Student: What surface does this minibinder cover on its target, the bacterial medium/long-chain acyl-CoA thioesterase YigI?

Target: MNPPQTLPPYAHLLGCTIERTPDGVPELILPFADDVIGRPGFLHGGAIAGLLEVAAIAMLAHGLEEEGGGRIKPVTVTVDFMRGGRDHTTRAAARIVRLGRRIANVEAIAWQDDRDRPIAAARMTYRISRPEPVLSE

Starting binder: GTSYYRVTVTMENTSPDSGRGRITITLERDDDDDDDDDFVDDLFFFLLFFFFDAFERLENVPFLATVVFDVPVE

Tutor: It covers an exposed strand edge, around target Val75 to Phe81, and the neighboring helices and loops. The binder's second strand pairs with that edge, and its helix lies alongside. All structures and outcomes here are computed predictions, not measurements. Each design is compared with the parent, the best one so far.

Student: Take L27A+V40E+E56K. Binder Leu27 pairs its backbone with target Val75, Val40 rests on target Pro74, and Glu56 grazes target Arg39. Is predicted binding stronger or weaker?

Tutor: Weaker. The model cannot place this design reliably, so its contacts are unknown. A charge against proline or lysine near arginine could be costly, but the edits can't be separated.

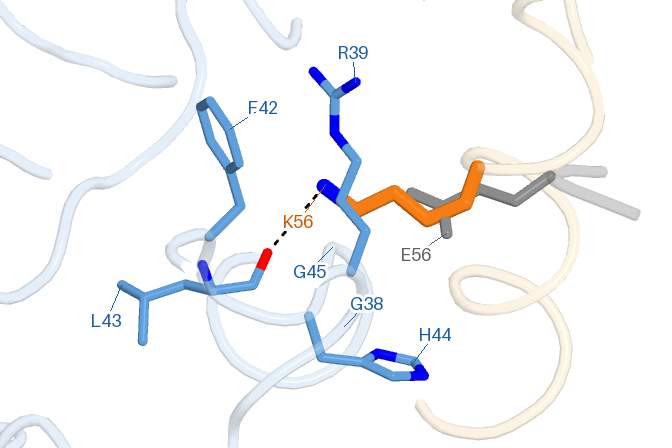
Binder edit E56K near target Arg39 and His44, with the old side chain gray, the new one orange and target residues blue. These views use one predicted model apiece and draw its polar contacts as dashes; the text counts only contacts that most of the models share.

Student: In I25Q+L27I+L48V, binder Ile25 and Leu27 pair with the backbone of target Val77 and Val75, and Leu48 touches target Ala49. What's the predicted verdict?

Tutor: Unfavorable: weaker binding, with no dependable arrangement of the complex. A polar glutamine and a smaller valine may both deplete the nonpolar interface, though that is inference.

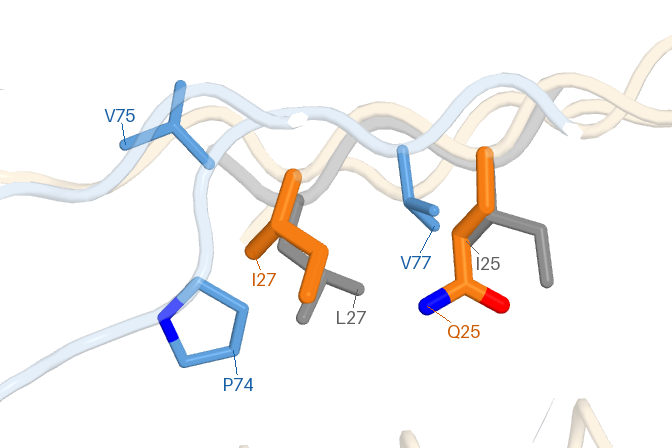
Binder edits I25Q and L27I beside target Pro74, Val75 and Val77.

Student: R20M replaces a binder arginine lying against target Met82. Is it predicted to be beneficial, detrimental or neutral?

Tutor: Neutral. Methionine keeps that contact, suggesting that the positive charge contributes little. The parent stays.

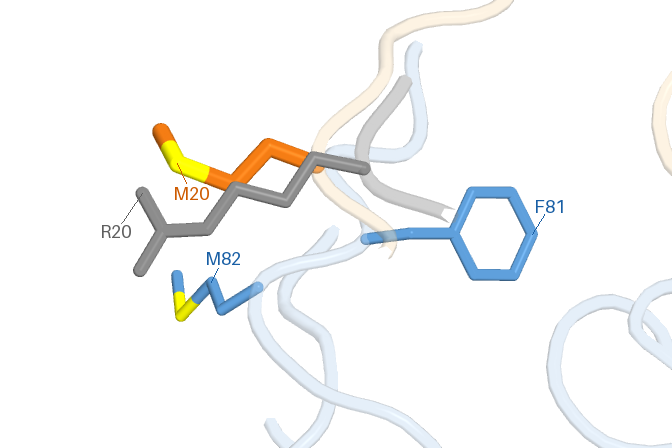
Binder edit R20M beside target Phe81 and Met82.

Student: R20A shortens that same arginine beside target Met82. Good or bad for predicted binding?

Tutor: Neither. Alanine only brushes target Phe81 and Met82, while binder Phe45 gains contact with target Glu53. Length seems dispensable here too, and the parent stays.

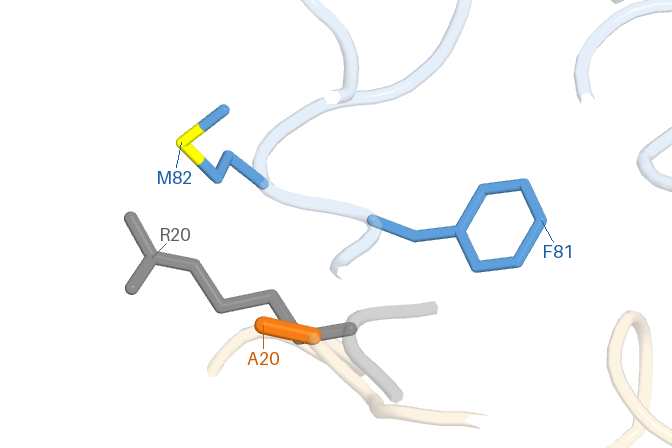
Binder edit R20A with target Phe81 and Met82.

Student: Now R22L+D35A+F45Y. Binder Arg22 touches target Thr78 and forms a salt bridge with Asp80, near the like-charged Arg123. Binder Asp35 skims target Arg71 and Lys73, and Phe45 meets target Tyr10. Summarise the predicted consequence.

Tutor: Reduced binding, and the docking is too uncertain to read. Losing the salt bridge or burying tyrosine's hydroxyl might explain it, but neither is tested alone.

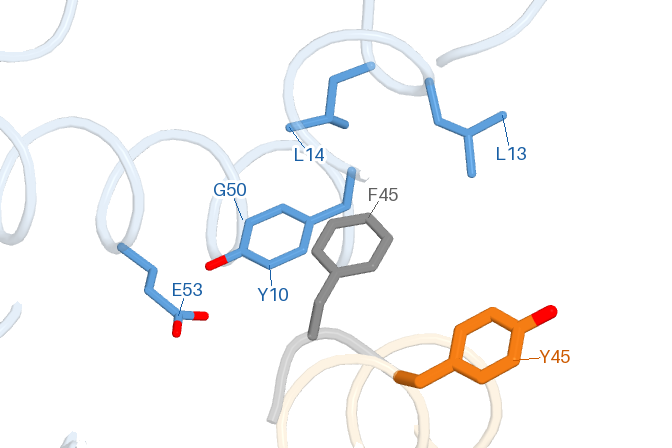
Binder edit F45Y, overlaid on the parent's pose, near target Tyr10, Leu14 and Gly50.

Student: R22M+L27F+F44Y alters binder Arg22, the partner of target Asp80; Leu27, paired with target Val75; and Phe44, against target Glu53, Pro74 and Val77. Claim: it is predicted to bind about as well as the parent. True or false?

Tutor: False; predicted binding is far worse, with no trustworthy placement. The salt bridge becomes impossible, and the larger side chains may crowd the interface.

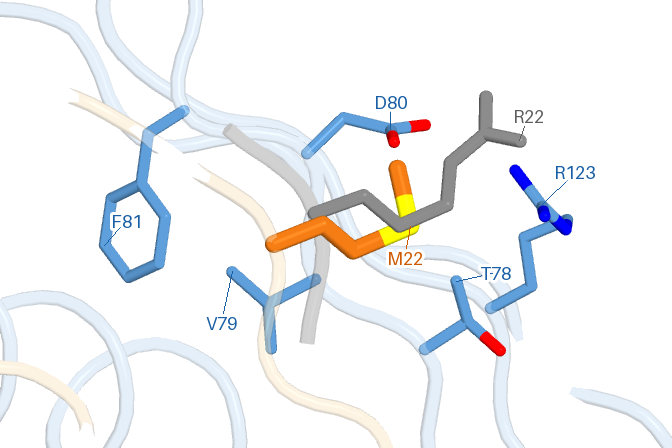
Binder edit R22M, overlaid on the parent's pose, near target Thr78, Asp80 and Arg123.

Student: F49W changes a ring on the binder's helix that touches target His44 and Gly46. Stronger or weaker in the prediction?

Tutor: Far stronger, and this becomes the parent. Tryptophan keeps those contacts, reaches target Ala47 and hydrogen-bonds to His44. Its broader ring and NH donor probably suit this partly polar patch. Elsewhere, binder Asp38 and Asp41 gain target Pro9 and Pro8, respectively, while binder Phe44 leaves target Glu53.

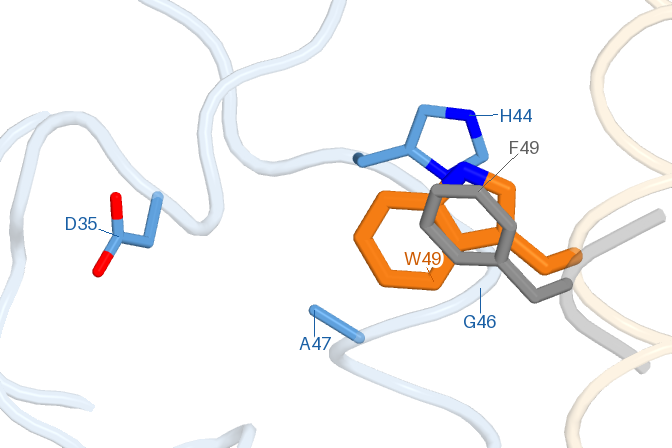
Binder edit F49W beside target His44, Gly46 and Ala47.

Student: In this parent, binder Glu56 forms a salt bridge with target Arg39. What's the predicted verdict on E56R?

Tutor: Unfavorable: much weaker binding. The new arginine still touches target Arg39, putting positive charges together, and binder Asp53 loses its hydrogen bond to target His44. Repulsion is the likely cause.

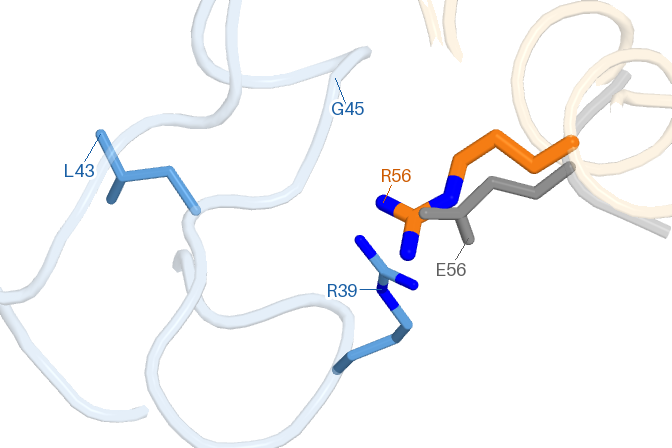
Binder edit R56 replacing Glu56 (E56R) near target Arg39, Leu43 and Gly45.

Student: For L48F, the binder's leucine sits against target Ala49 and Glu53. Which predicted label fits: beneficial, detrimental or neutral?

Tutor: Beneficial, so it joins Trp49 in the parent. Phenylalanine keeps target Ala49 and trades Glu53 for Val77 and Val79. The larger ring apparently fills nonpolar space between the target's helix and strand.

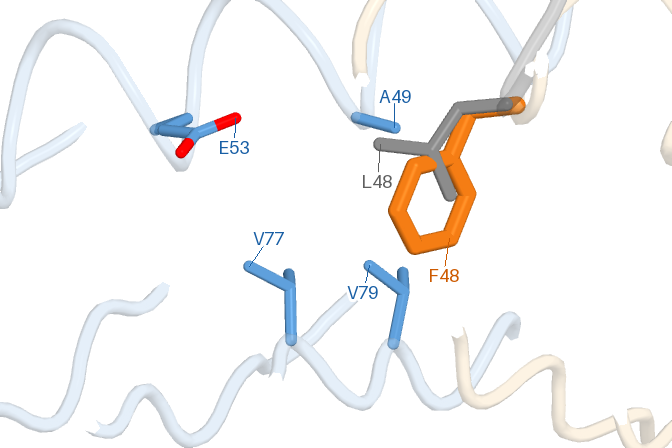
Binder edit L48F among target Ala49, Glu53, Val77 and Val79.

Student: Consider R22M+L27F+F52N. Binder Arg22 bridges to target Asp80, Leu27 pairs with target Val75, and Phe52 covers target His44, Gly45 and Phe81. Good or bad for predicted binding?

Tutor: Very bad. Met22 touches target Thr78 and Asp80 without a salt bridge, and Phe27 keeps the backbone pairing. Asn52 hydrogen-bonds to the target's Gly45 backbone but abandons His44 and Phe81. Salt bridges from binder Asp37 to target Lys73 and binder Glu56 to target Arg39 also vanish. The new hydrogen bond seems poor compensation for these combined losses.

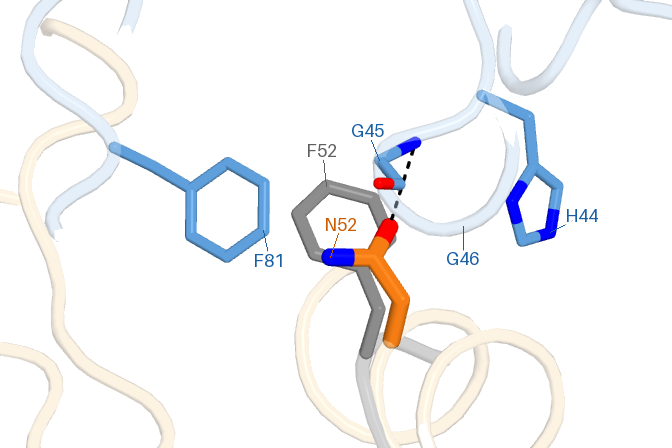
Binder edit F52N near target His44, Gly45 and Phe81.

Student: D42K reverses a binder charge that lightly touches target Pro9 and Tyr10. Summarise the expected effect.

Tutor: Essentially unaltered binding, so the parent stays. Lysine just grazes target Pro9, and the position seems too peripheral for charge to matter. Binder Asp41 gains target Tyr10, while binder Asp37 loses its bridge to target Lys73.

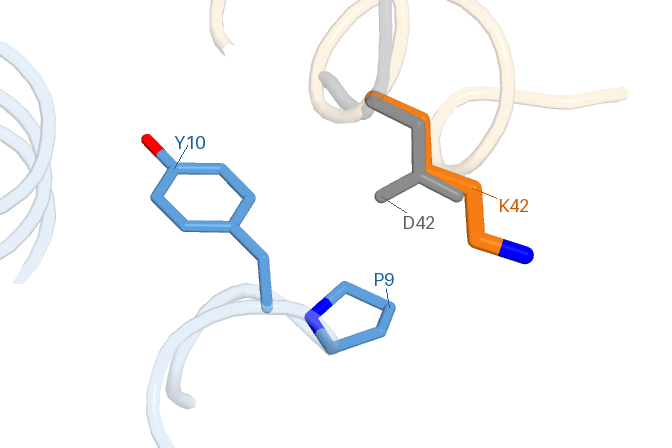
Binder edit D42K beside target Pro9 and Tyr10.

Student: E56Q neutralizes the binder glutamate bridging to target Arg39. Claim: predicted binding about equals the parent's. True or false?

Tutor: True, and the parent stays. Glutamine makes only glancing contact with target Arg39, so the bridge looks expendable. The trouble with arginine here probably comes from introducing a bulky positive group.

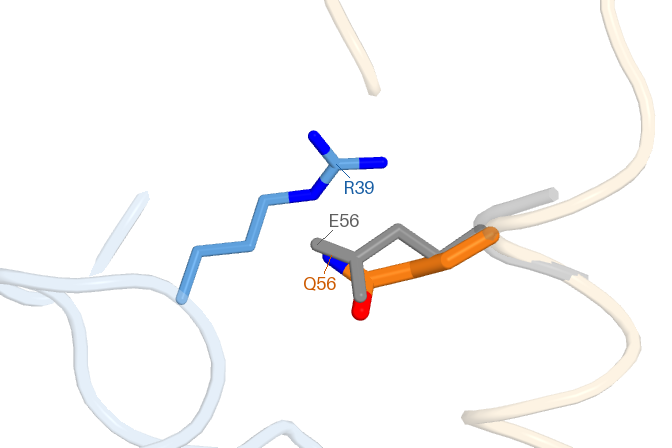
Binder edit E56Q beside target Arg39.

Student: In T24V+D33Y+F44W, binder Thr24 hydrogen-bonds to target Thr78, Asp33 bridges to target Arg127, and Phe44 lies on target Pro74 and Val77. Is modelled binding stronger or weaker?

Tutor: Far weaker. Val24 touches target Thr78 without the hydrogen bond, Tyr33 finds no lasting partner, and Trp44 keeps the old ring's contacts. Neighbors shift too: binder Phe48 loses target Val79 and gains Glu53, and binder Phe45 loses target Gly50. Lost polar bonds and a helix nudged by tryptophan could both contribute.

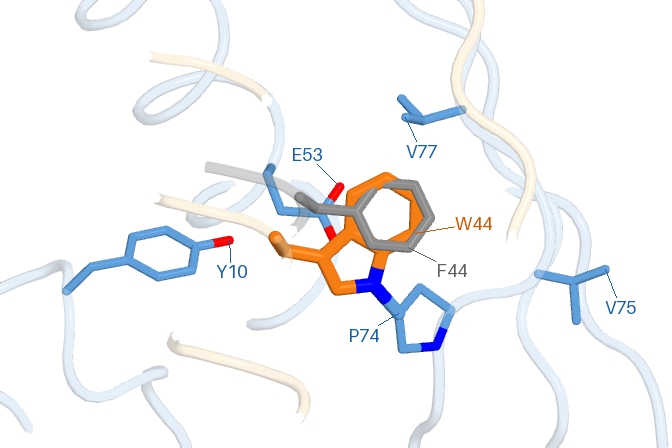
Binder edit F44W near target Pro74, Val75 and Val77.

Student: Then R22Y+I23L+E56I. Binder Arg22 and Glu56 bridge to target Asp80 and Arg39, while Ile23 pairs with target Val79 and touches Phe81. What's the predicted verdict?

Tutor: Unfavorable: much weaker binding. Tyr22 merely rests against target Asp80, Leu23 preserves isoleucine's contacts, and Ile56 disengages. Binder Asp34 gains a bridge to target Arg71 as binder Asp37 loses target Lys73. Since glutamine is tolerated at 56, losing Arg22 is a plausible cause, though not an isolated one.

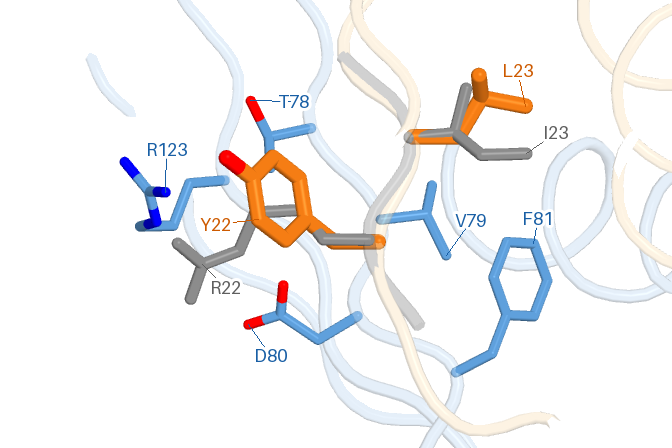
Binder edits R22Y and I23L near target Val79, Asp80 and Phe81.

Student: For D37T+F55M+F63V, binder Asp37 bridges to target Arg71 and Lys73, while Phe55 and Phe63 have no persistent target contact. Is the prediction beneficial, detrimental or neutral?

Tutor: Beneficial, and all three edits enter the parent. Thr37 only skims target Arg71, Ile72 and Lys73, Met55 reaches target Phe81, and Val63 stays clear. Binder Asp32 and Asp36 gain bridges to target Arg127 and Lys73. Flexible methionine may extend the nonpolar contact while nearby acids take over from Asp37, but no single edit can be credited.

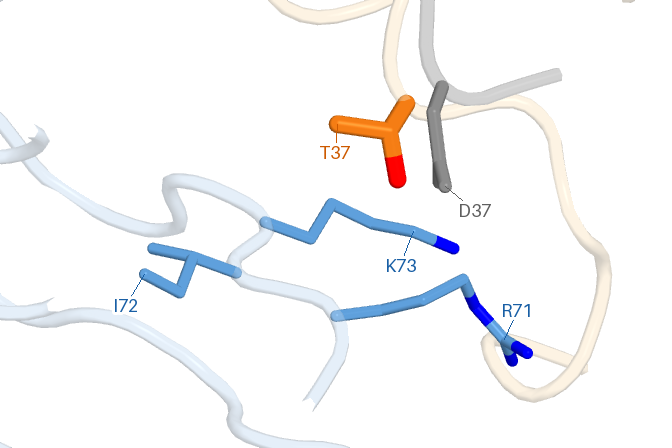
Binder edit D37T near target Arg71, Ile72 and Lys73.

Student: E74Q changes the binder's last residue, which has no stable target contact. Good or bad for predicted binding?

Tutor: Neither, so the parent stays. Glutamine also remains off the target, which probably explains it. Binder Thr37 settles against target Arg71, and binder Glu56 loosens against target Arg39.

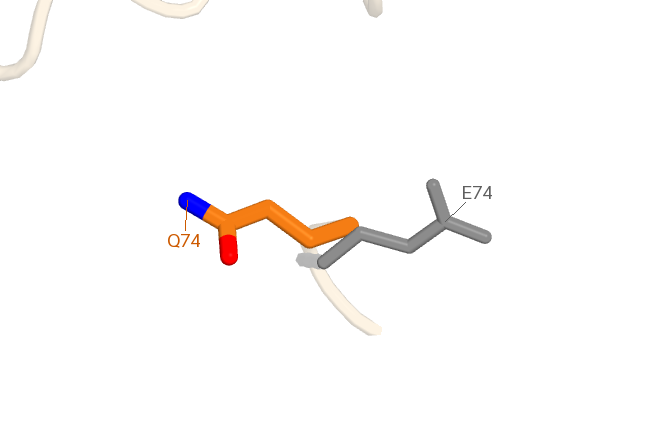
Binder edit E74Q, with no target residue near enough to draw.

Student: In Y5A+R22D+D33E, binder Tyr5 grazes target Lys73, Arg22 bridges to target Asp80, and Asp33 now lacks a consistent partner. Summarise the predicted consequence.

Tutor: Greatly reduced binding. Ala5 loses contact, Glu33 brushes target Lys73, and Asp22 faces the like charge of target Asp80. Binder Asp35 and Asp36 lose their bridges to target Arg71 and Lys73, and binder Phe44 leaves target Val75. Repulsion at 22 is a likely contributor.

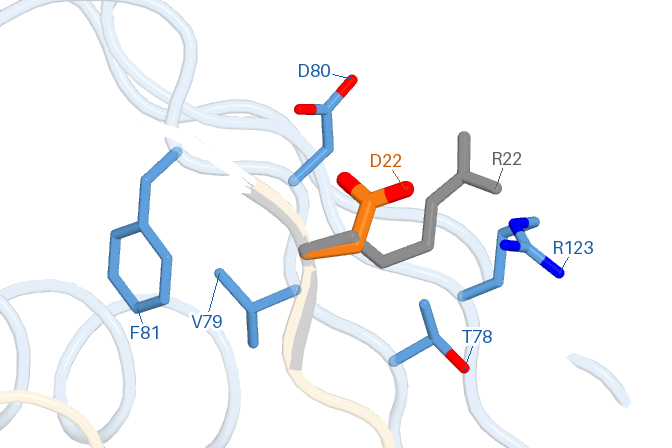
Binder edit R22D near target Thr78, Asp80 and Arg123.

Student: Take T37E+W49F+F52T. Binder Thr37 skims target Arg71 to Lys73, Trp49 hydrogen-bonds to target His44, and Phe52 covers target His44, Gly45 and Phe81. Claim: predicted binding about equals the parent's. True or false?

Tutor: False; it is predicted to bind worse. Glu37 bridges to target Arg71, but binder Asp35 and Asp36 lose their bridges. Phe49 keeps its packing without the hydrogen bond. Thr52 bonds to the target's Gly46 backbone but leaves His44. Reversing the helpful F49W probably hurts, and shrinking 52 may add to that.

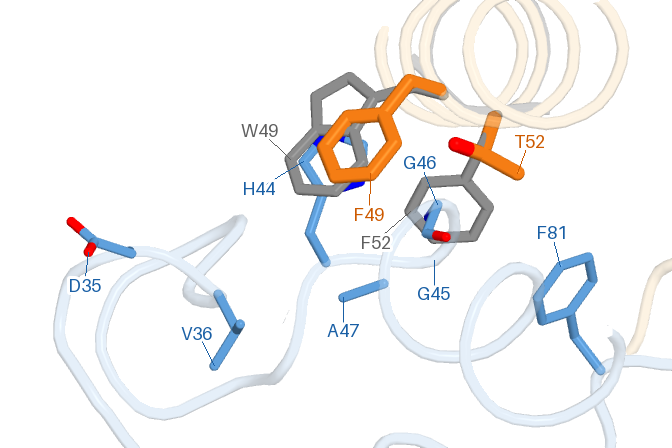
Binder edits W49F and F52T near target His44, Gly46, Ala47 and Phe81.

Student: Which design is best overall?

Tutor: The one carrying D37T+L48F+F49W+F55M+F63V. It is predicted to bind far better than the start, with a confidently modelled interface.

Final binder: GTSYYRVTVTMENTSPDSGRGRITITLERDDDDDDDTDFVDDLFFFLFWFFFDAMERLENVPVLATVVFDVPVE

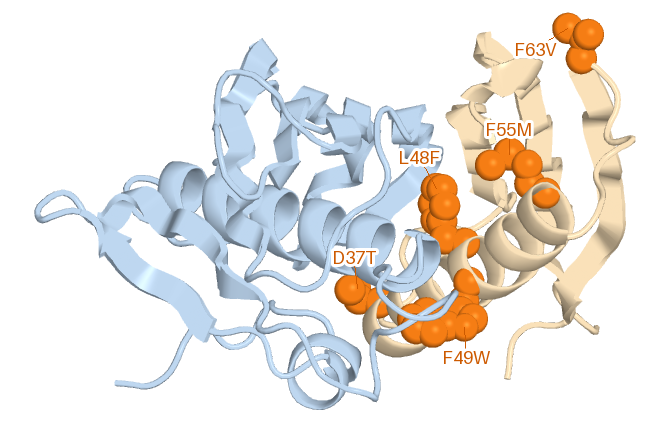
The whole final complex, with the target pale blue, the binder pale orange and side chains changed from the start as orange spheres.

Student: So what does this target want from a binder?

Tutor: The predictions favor a strand, binder Gly21 to Leu27, paired along target Phe81 to Val75, beside a helix rich in aromatic side chains. The clearest preferences on that helix are tryptophan at 49, hydrogen-bonding to target His44, and phenylalanine at 48, reaching target Val77 and Val79.

From combined edits, the evidence is softer. The predictions favor keeping phenylalanine at binder 44, 45 and 52, methionine at 55 against target Phe81, Thr24 bonded to target Thr78, and Arg22 opposite target Asp80. Acidic binder loop residues complement target Arg71, Lys73 and Arg127. Binder positions 20, 42 and 74 tolerate the changes tried, and 56 accepts glutamate or glutamine.

They argue against a positive charge at 56 facing target Arg39 and, less directly, against an acid at 22 or a small polar residue in place of the ring at 52.